Designing a minibinder against an F5/8 type C domain-containing protein from Tigriopus californicus

Target sequence: MCNGIQGMYWLPRSNSTISGYFIMDLGLHMQIQQFKMRNDYHDVKNSGSKDIEIKISNYTDSAWMSVVNVTLDDPLLFGHCDTPLEVIKIPHAIICRYVFLIAHTSYRKAAALRYFDVE

Starting minibinder: MAVSRFSASSSGLSSDLSSDNPFFLRIIRKLLEEASKYLEKVKGKSYEEKEKLARELFEKLKKIIEEEGVKNVELQLIFSDKGVMIGLKEKN

Predicted complex (target, then binder):
Amino acid sequence: MCNGIQGMYWLPRSNSTISGYFIMDLGLHMQIQQFKMRNDYHDVKNSGSKDIEIKISNYTDSAWMSVVNVTLDDPLLFGHCDTPLEVIKIPHAIICRYVFLIAHTSYRKAAALRYFDVE
Amino acid sequence: MAVSRFSASSSGLSSDLSSDNPFFLRIIRKLLEEASKYLEKVKGKSYEEKEKLARELFEKLKKIIEEEGVKNVELQLIFSDKGVMIGLKEKN
């Protein structure tokens, strides 16, 4: 239907500081300069990621470094496949292998993304 | 870009998921270690072999989630040309 669709849905819990996450292994240590993502609205799940944090690491242990804190636009405000591509640059290129994306809040009932990539 | 998705769910007592929770971070480490092994195994393999190994990876991740006692979550495994993504989200 829509090109490049990837989605994850998180429902907030009243006693949780995290509403959802995904972790990504890039397969190698690579230099990254930016993240790209598209928010997702699903009418049944009432989804929409709001406050996003991205952490990175070169190791699988707890040495995660927070490199992004952003509030995404509400995907409900756009057509079904027309949510904007959010391009988030980090201050300077960093070598990493692992990416940990955390959706801390959502606009309604669930966090979701329909596209995610690193460059 | 090829994207493959696998989904499964578990039920039971809920748990809090937090990026600063040492229990949660230990689980993330275990999941990533298996993902890293998969990415090494699939180098040079055919699409069919990669898919078979991906299903095996998904079952291993499910087992880790169950053994660590994580409840009321959906596990997602998503593949792209840049690697593998592991999603863990609460079910309603």

Every structure and every effect described here comes from computation, not from measurement.

Step 1. The S36E variant should bind the target far less tightly than the reference, the best design so far, which here is the starting one. Ser36, in binder helix 1, hydrogen bonds to the target's Asp25 and Tyr98. With glutamate there, the binder has no reliable placement on the target. A longer, negatively charged side chain next to Asp25 probably brings both crowding and repulsion.

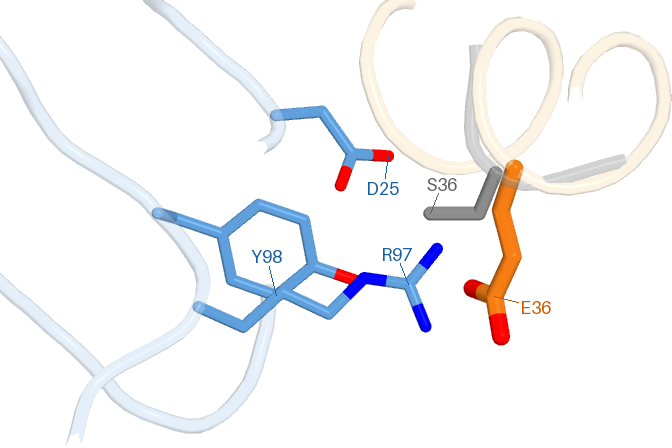
S36E near target Asp25, Arg97 and Tyr98, with the old side chain in gray, the new one in orange and target residues in blue. Dashes in these pictures mark polar contacts in a single prediction; some don't hold up in repeat predictions, and the text doesn't count them.

Step 2. G83N is predicted to leave the design a much weaker binder. Gly83 lies in the binder loop leading into strand 3 and only grazes target Asp25 and Leu26. The variant's position on the target is uncertain. Glycine takes little room and tolerates unusual backbone angles, and either property may matter in this turn.

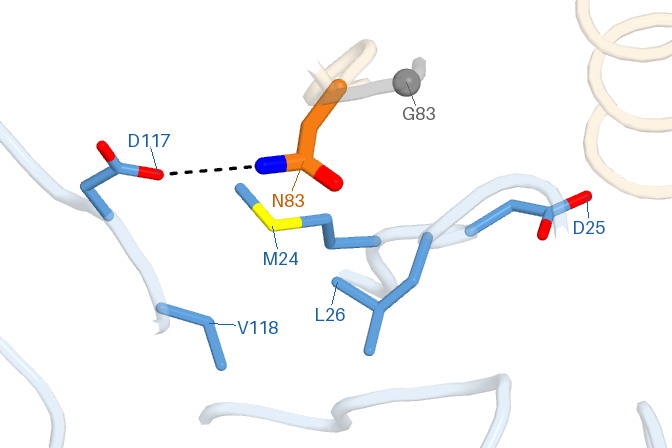
G83N beside target Met24, Asp25, Leu26, Asp117 and Val118.

Step 3. The A35W variant's predicted engagement with the target fades sharply. Ala35, in helix 1, makes marginal contact with target Asp25, and the tryptophan variant finds no dependable binding arrangement. A likely reason is that the large indole ring has no room where a methyl group fits. A light contact need not mean there is space to fill.

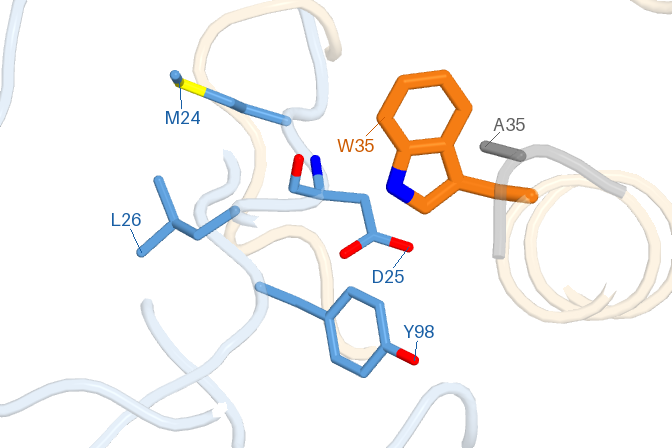
A35W near target Met24, Asp25, Leu26 and Tyr98, with the variant laid onto the earlier design's pose.

Step 4. The modeled complex suggests that S36E with K82N loosens binding relative to the reference. Besides the hydrogen bonds of Ser36, the pair puts at risk the salt bridge from binder loop residue Lys82 to target Asp117, which neutral asparagine cannot form. The drop is smaller than with S36E alone, but neither variant is placed with confidence, so this is poor evidence that Asn82 helps.

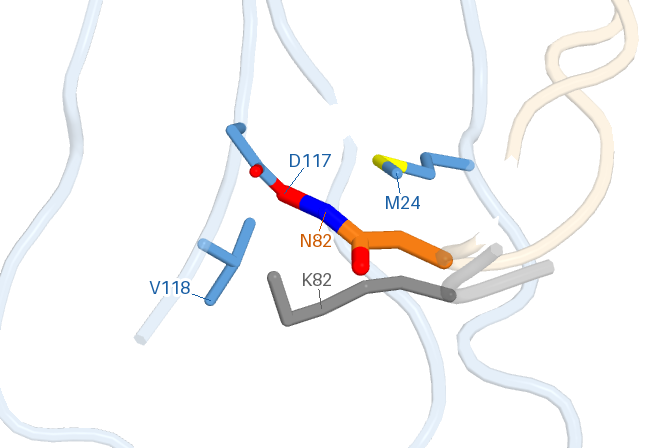
K82N near target Met24, Asp117 and Val118.

Step 5. The variant with K82I and K89L should bind far less tightly than the reference. Isoleucine removes the charge that pairs with target Asp117, while Lys89, in strand 3, has no persistent target contact to lose. No trustworthy complex emerges. The missing salt bridge is a plausible cause, but the two replacements cannot be judged separately.

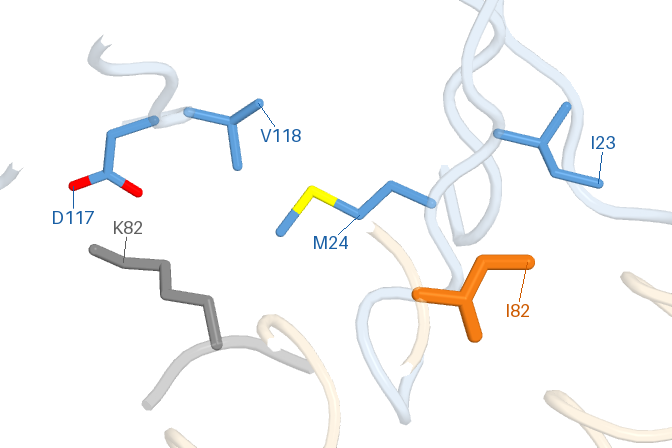
K82I near target Ile23, Met24, Asp117 and Val118, with the variant superimposed on the earlier design's pose.

Step 6. I86S leaves a much weaker binder, by prediction. Ile86, in strand 3, meets target Ile23 in two ways: their backbones hydrogen bond and their side chains pack together. The serine variant has no well-defined pose. Serine keeps the backbone groups, so the loss probably reflects the missing hydrophobic bulk and isoleucine's stronger preference for a strand.

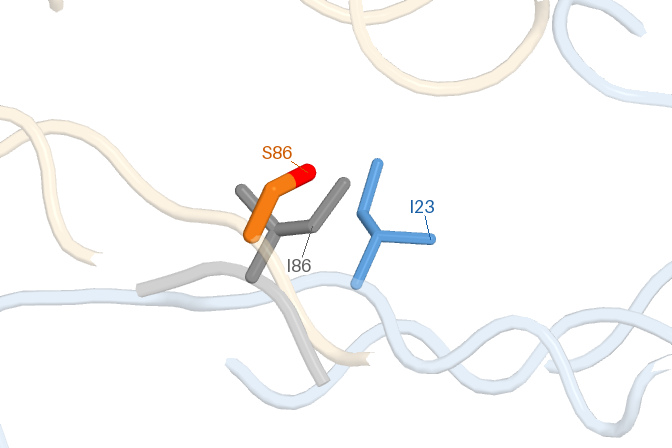
I86S beside target Ile23.

Step 7. With D16L and S18E together, predicted engagement with the target fades. Neither of these binder loop positions has a lasting target contact in the reference. Afterward, Leu16 brushes target Tyr21, Glu18 still has no partner, and binder Glu33 stops packing against target Thr60. The new contacts offer little, and they do not show which replacement causes the decline.

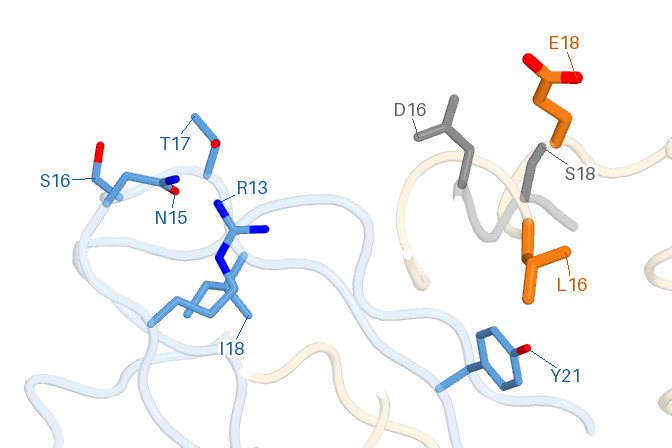
D16L and S18E near target Arg13, Asn15, Ser16, Thr17, Ile18 and Tyr21.

Step 8. The modeled complex suggests that S80Q leaves binding about unchanged. Ser80, in a binder loop, lightly touches target Met24. Glutamine keeps that contact and just reaches Phe116 as well. This peripheral site seems to accept a longer polar side chain without rewarding it, and the reference keeps its serine.

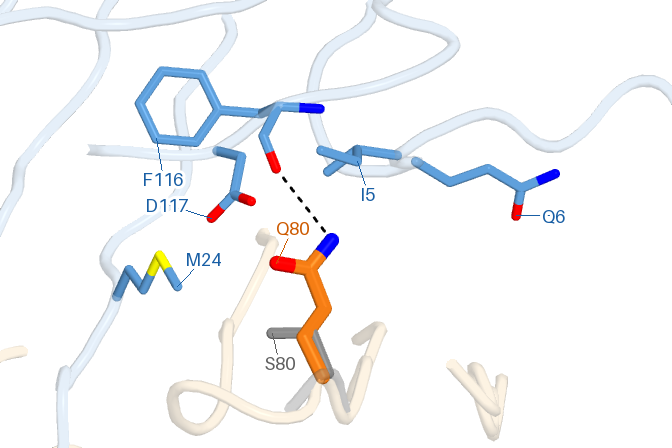
S80Q near target Ile5, Gln6, Met24, Phe116 and Asp117.

Step 9. The L31Y variant should bind far less tightly than the reference. Leu31, in helix 1, rests against target Ile23, as do binder Ile28, Leu32 and Ile86. With tyrosine, the complex becomes uncertain. A rigid ring with a polar tip probably fits badly into this cluster of aliphatic side chains.

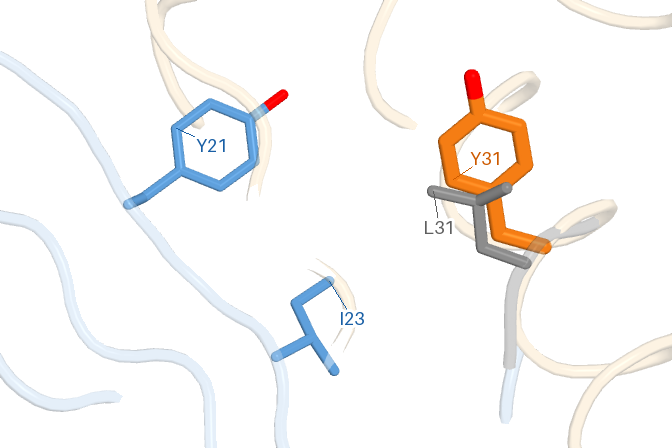
L31Y beside target Tyr21 and Ile23.

Step 10. R29A is predicted to leave the design a stronger binder. Arg29, in helix 1, packs against the target loop residues Thr60 and Asp61, and alanine keeps both contacts. The arginine forms no salt bridge despite the nearby aspartate, so its charge may contribute little. Alanine favors a helix and has no long side chain to immobilize, which could explain a gain that the contacts alone do not. This variant becomes the reference.

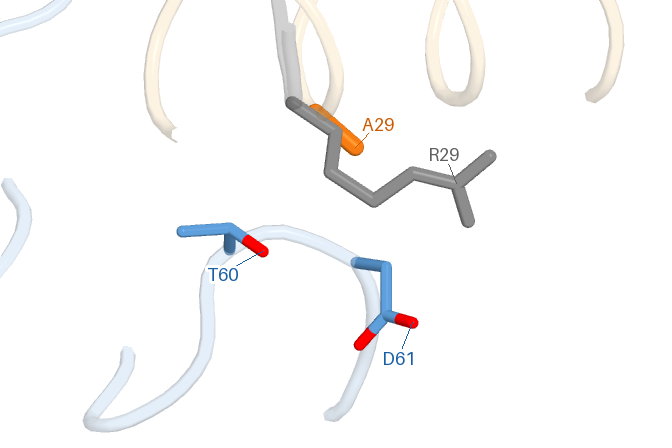
R29A against target Thr60 and Asp61.

Step 11. The K89F variant's predicted engagement with the target fades steeply. Lys89, in strand 3, still has no regular partner on the target, and the phenylalanine variant cannot be placed reliably. The contacts do not explain the loss in this design. The reference keeps R29A as its only replacement.

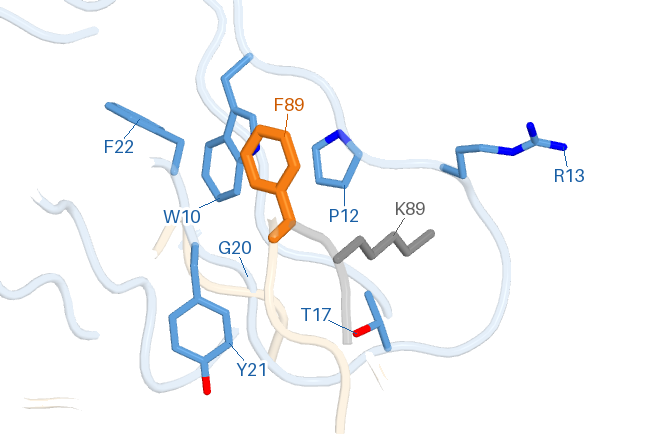
K89F near target Trp10, Pro12, Arg13, Thr17, Gly20, Tyr21 and Phe22, with the variant laid onto the earlier design's pose.

Step 12. The modeled complex suggests that L32I with L88A greatly loosens binding. Leu32, in helix 1, nestles among target Ile23, Thr60, Trp64 and Tyr98. Leu88, in strand 3, packs against target Tyr21 and pairs with its backbone. The variant has no convincing pose. Isoleucine branches closer to the backbone and suits a helix less well, while alanine removes most of a packing side chain, so either could be responsible.

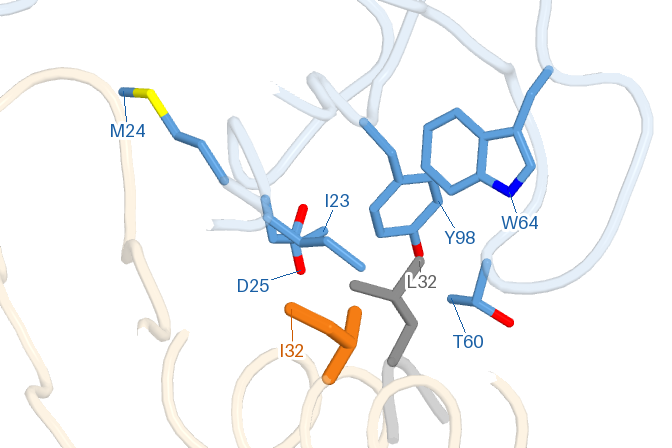
L32I among target Ile23, Met24, Asp25, Thr60, Trp64 and Tyr98.

Step 13. The S19P variant should bind more tightly than the reference. Ser19, in a binder loop, lies against target Phe100 and Ile102. Proline keeps these contacts and adds Tyr21, which binder Leu17 stops packing against. Farther away, binder Lys89 gains a hydrogen bond to the backbone of target Ala111. Proline's nonpolar ring plausibly suits this hydrophobic patch and may also steady the loop. The reference now carries R29A and S19P.

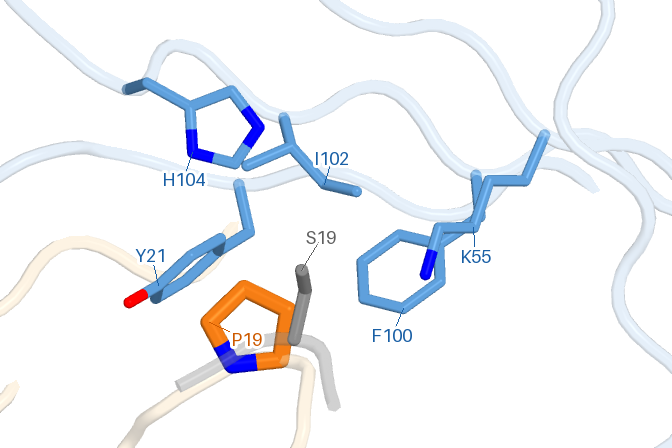
S19P near target Tyr21, Lys55, Phe100, Ile102 and His104.

Step 14. A29S leaves an about equally good binder, by prediction. Serine keeps alanine's contact with target Asp61 but gives up Thr60, while binder Phe24 gains packing against target Phe100. Taken with step 10, this suggests that small size matters more at position 29 than polarity. Alanine stays in the reference.

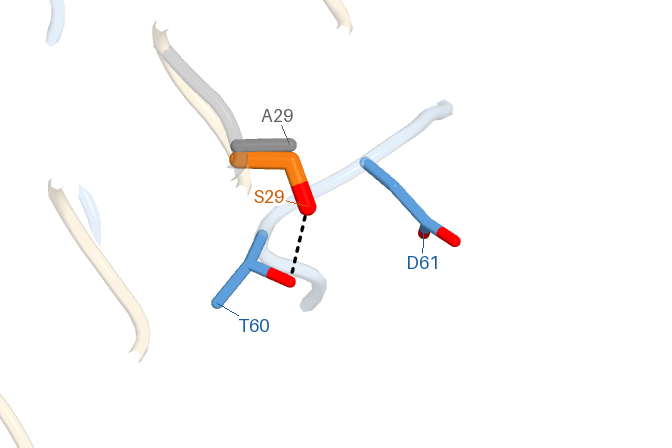
A29S beside target Thr60 and Asp61.

Step 15. The Q76L variant's predicted engagement with the target falls off sharply. Gln76, in binder strand 2, hydrogen bonds to the backbone of target Leu11. Leucine cannot make that bond and only skims target Trp10. Binder Ile86 also loses its packing on Ile23, and binder Lys89 its bond to Ala111. The glutamine amide therefore appears to help position the binder's sheet as a whole.

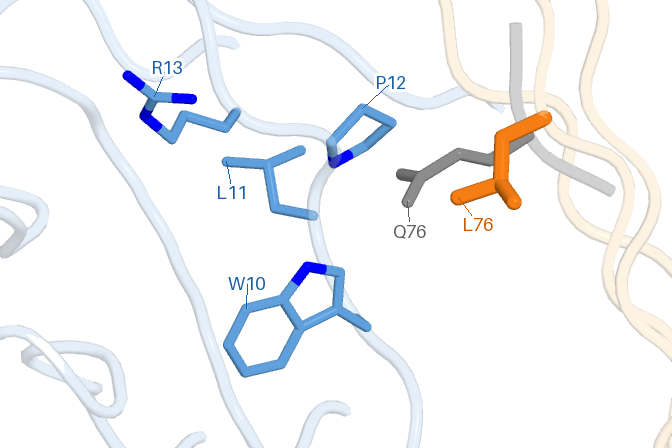
Q76L near target Trp10, Leu11, Pro12 and Arg13.

Step 16. The modeled complex suggests that L25S loosens binding. Leu25, in helix 1, is in faint contact with target Trp64 and Phe100, whereas serine is in equally faint contact with Thr60 and Asp61. Binder Leu17 regains its packing on target Tyr21, but binder Ile86 loses its packing on Ile23. The leucine may help seat the helix even though it touches the target so little.

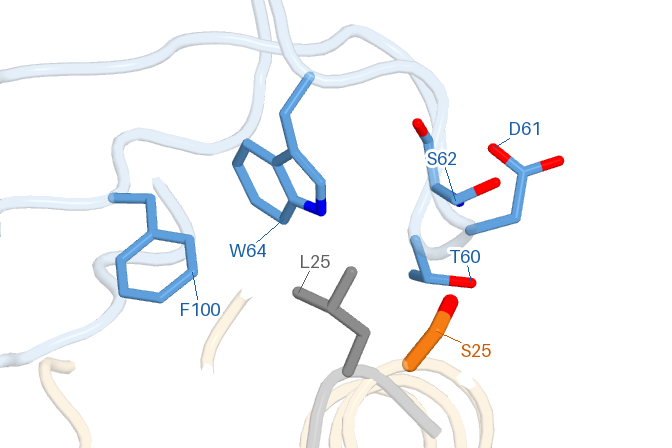
L25S near target Thr60, Asp61, Ser62, Trp64 and Phe100.

Step 17. The variant with P19M and V84N should bind far less tightly than the reference. Pro19 sits against target Tyr21, Phe100 and Ile102, and Val84, in strand 3, pairs with the backbone of target Asp25. The variant has no dependable placement. Methionine gives up proline's rigidity and asparagine is a poorer strand former than valine, but their shares of the loss are unknown.

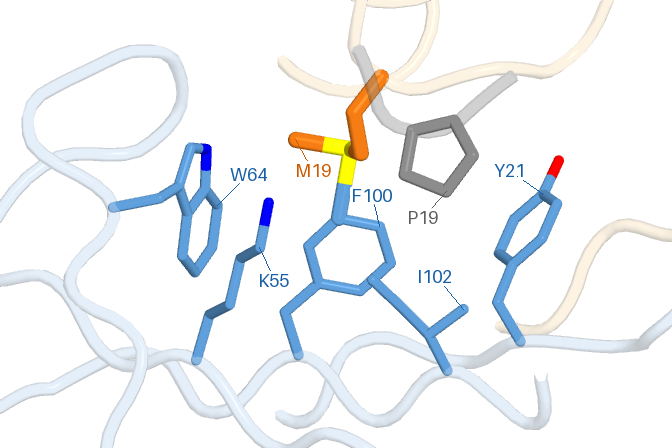
P19M near target Tyr21, Lys55, Trp64, Phe100 and Ile102.

Step 18. E33K with K89F is predicted to leave the design a much stronger binder. In helix 1, Glu33 hardly reaches target Thr60, whereas lysine packs against it and may better suit the neighborhood of acidic Asp61. In strand 3, Lys89 touches target Pro12 and bonds to the backbone of Ala111. Phenylalanine gives up that bond but settles among target Trp10, Leu11, Pro12, Thr17 and Gly20. Binder Glu90 now pairs with the backbones of target Ile18 and Ser19, and binder Glu74 hydrogen bonds to target Ser14, although binder Lys82 loses its packing against Asp117. Recall that K89F alone gives a large predicted loss in step 11, where the design has neither Pro19 nor Lys33. Its effect thus seems to depend on context, and the gain belongs to the pair. Both replacements enter the reference.

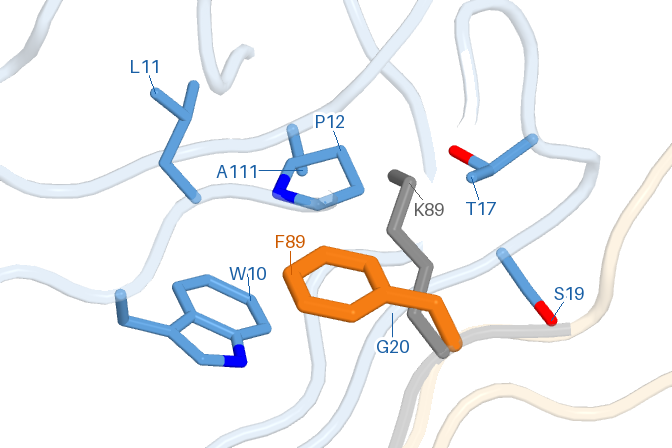
K89F among target Trp10, Leu11, Pro12, Thr17, Ser19, Gly20 and Ala111.

The best design overall carries S19P, R29A, E33K and K89F. It has a confidently modeled interface and is predicted to bind far better than the starting design.

Final minibinder: MAVSRFSASSSGLSSDLSPDNPFFLRIIAKLLKEASKYLEKVKGKSYEEKEKLARELFEKLKKIIEEEGVKNVELQLIFSDKGVMIGLFEKN

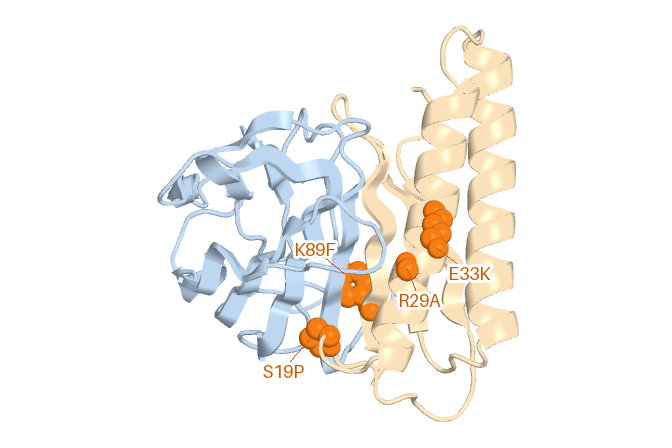
The whole final complex, with the target in pale blue, the binder in pale orange and the side chains that differ from the start as orange spheres.

For this target, the predictions favor a binder that pairs a strand with the target's backbone and lays a helix alongside. Binder Val84, Ile86, Leu88 and Glu90 pair with target Asp25, Ile23, Tyr21 and Ile18 to Ser19, respectively. Aliphatic side chains at binder positions 28, 31, 32 and 86 surround target Ile23, and Leu32 also reaches Trp64 and Tyr98. Proline at binder position 19 suits the patch formed by target Tyr21, Phe100 and Ile102. Phenylalanine at 89 fits by target Trp10 and Pro12, but is favored only in the design that also has Pro19 and Lys33.

Around this core, the predictions favor specific polar partners: binder Ser36 for target Asp25 and Tyr98, Gln76 for the backbone of Leu11, and probably Lys82 for Asp117. They prefer a small residue at binder position 29, facing target Thr60 and Asp61, and retain leucine at 25 and glycine at 83. The binder replacements to avoid, by these predictions, are large aromatics at 31 or 35, glutamate at 36, serine in place of the hydrophobic residues at 25 or 86, and a nonpolar side chain at 76 that cannot bond to the target's backbone.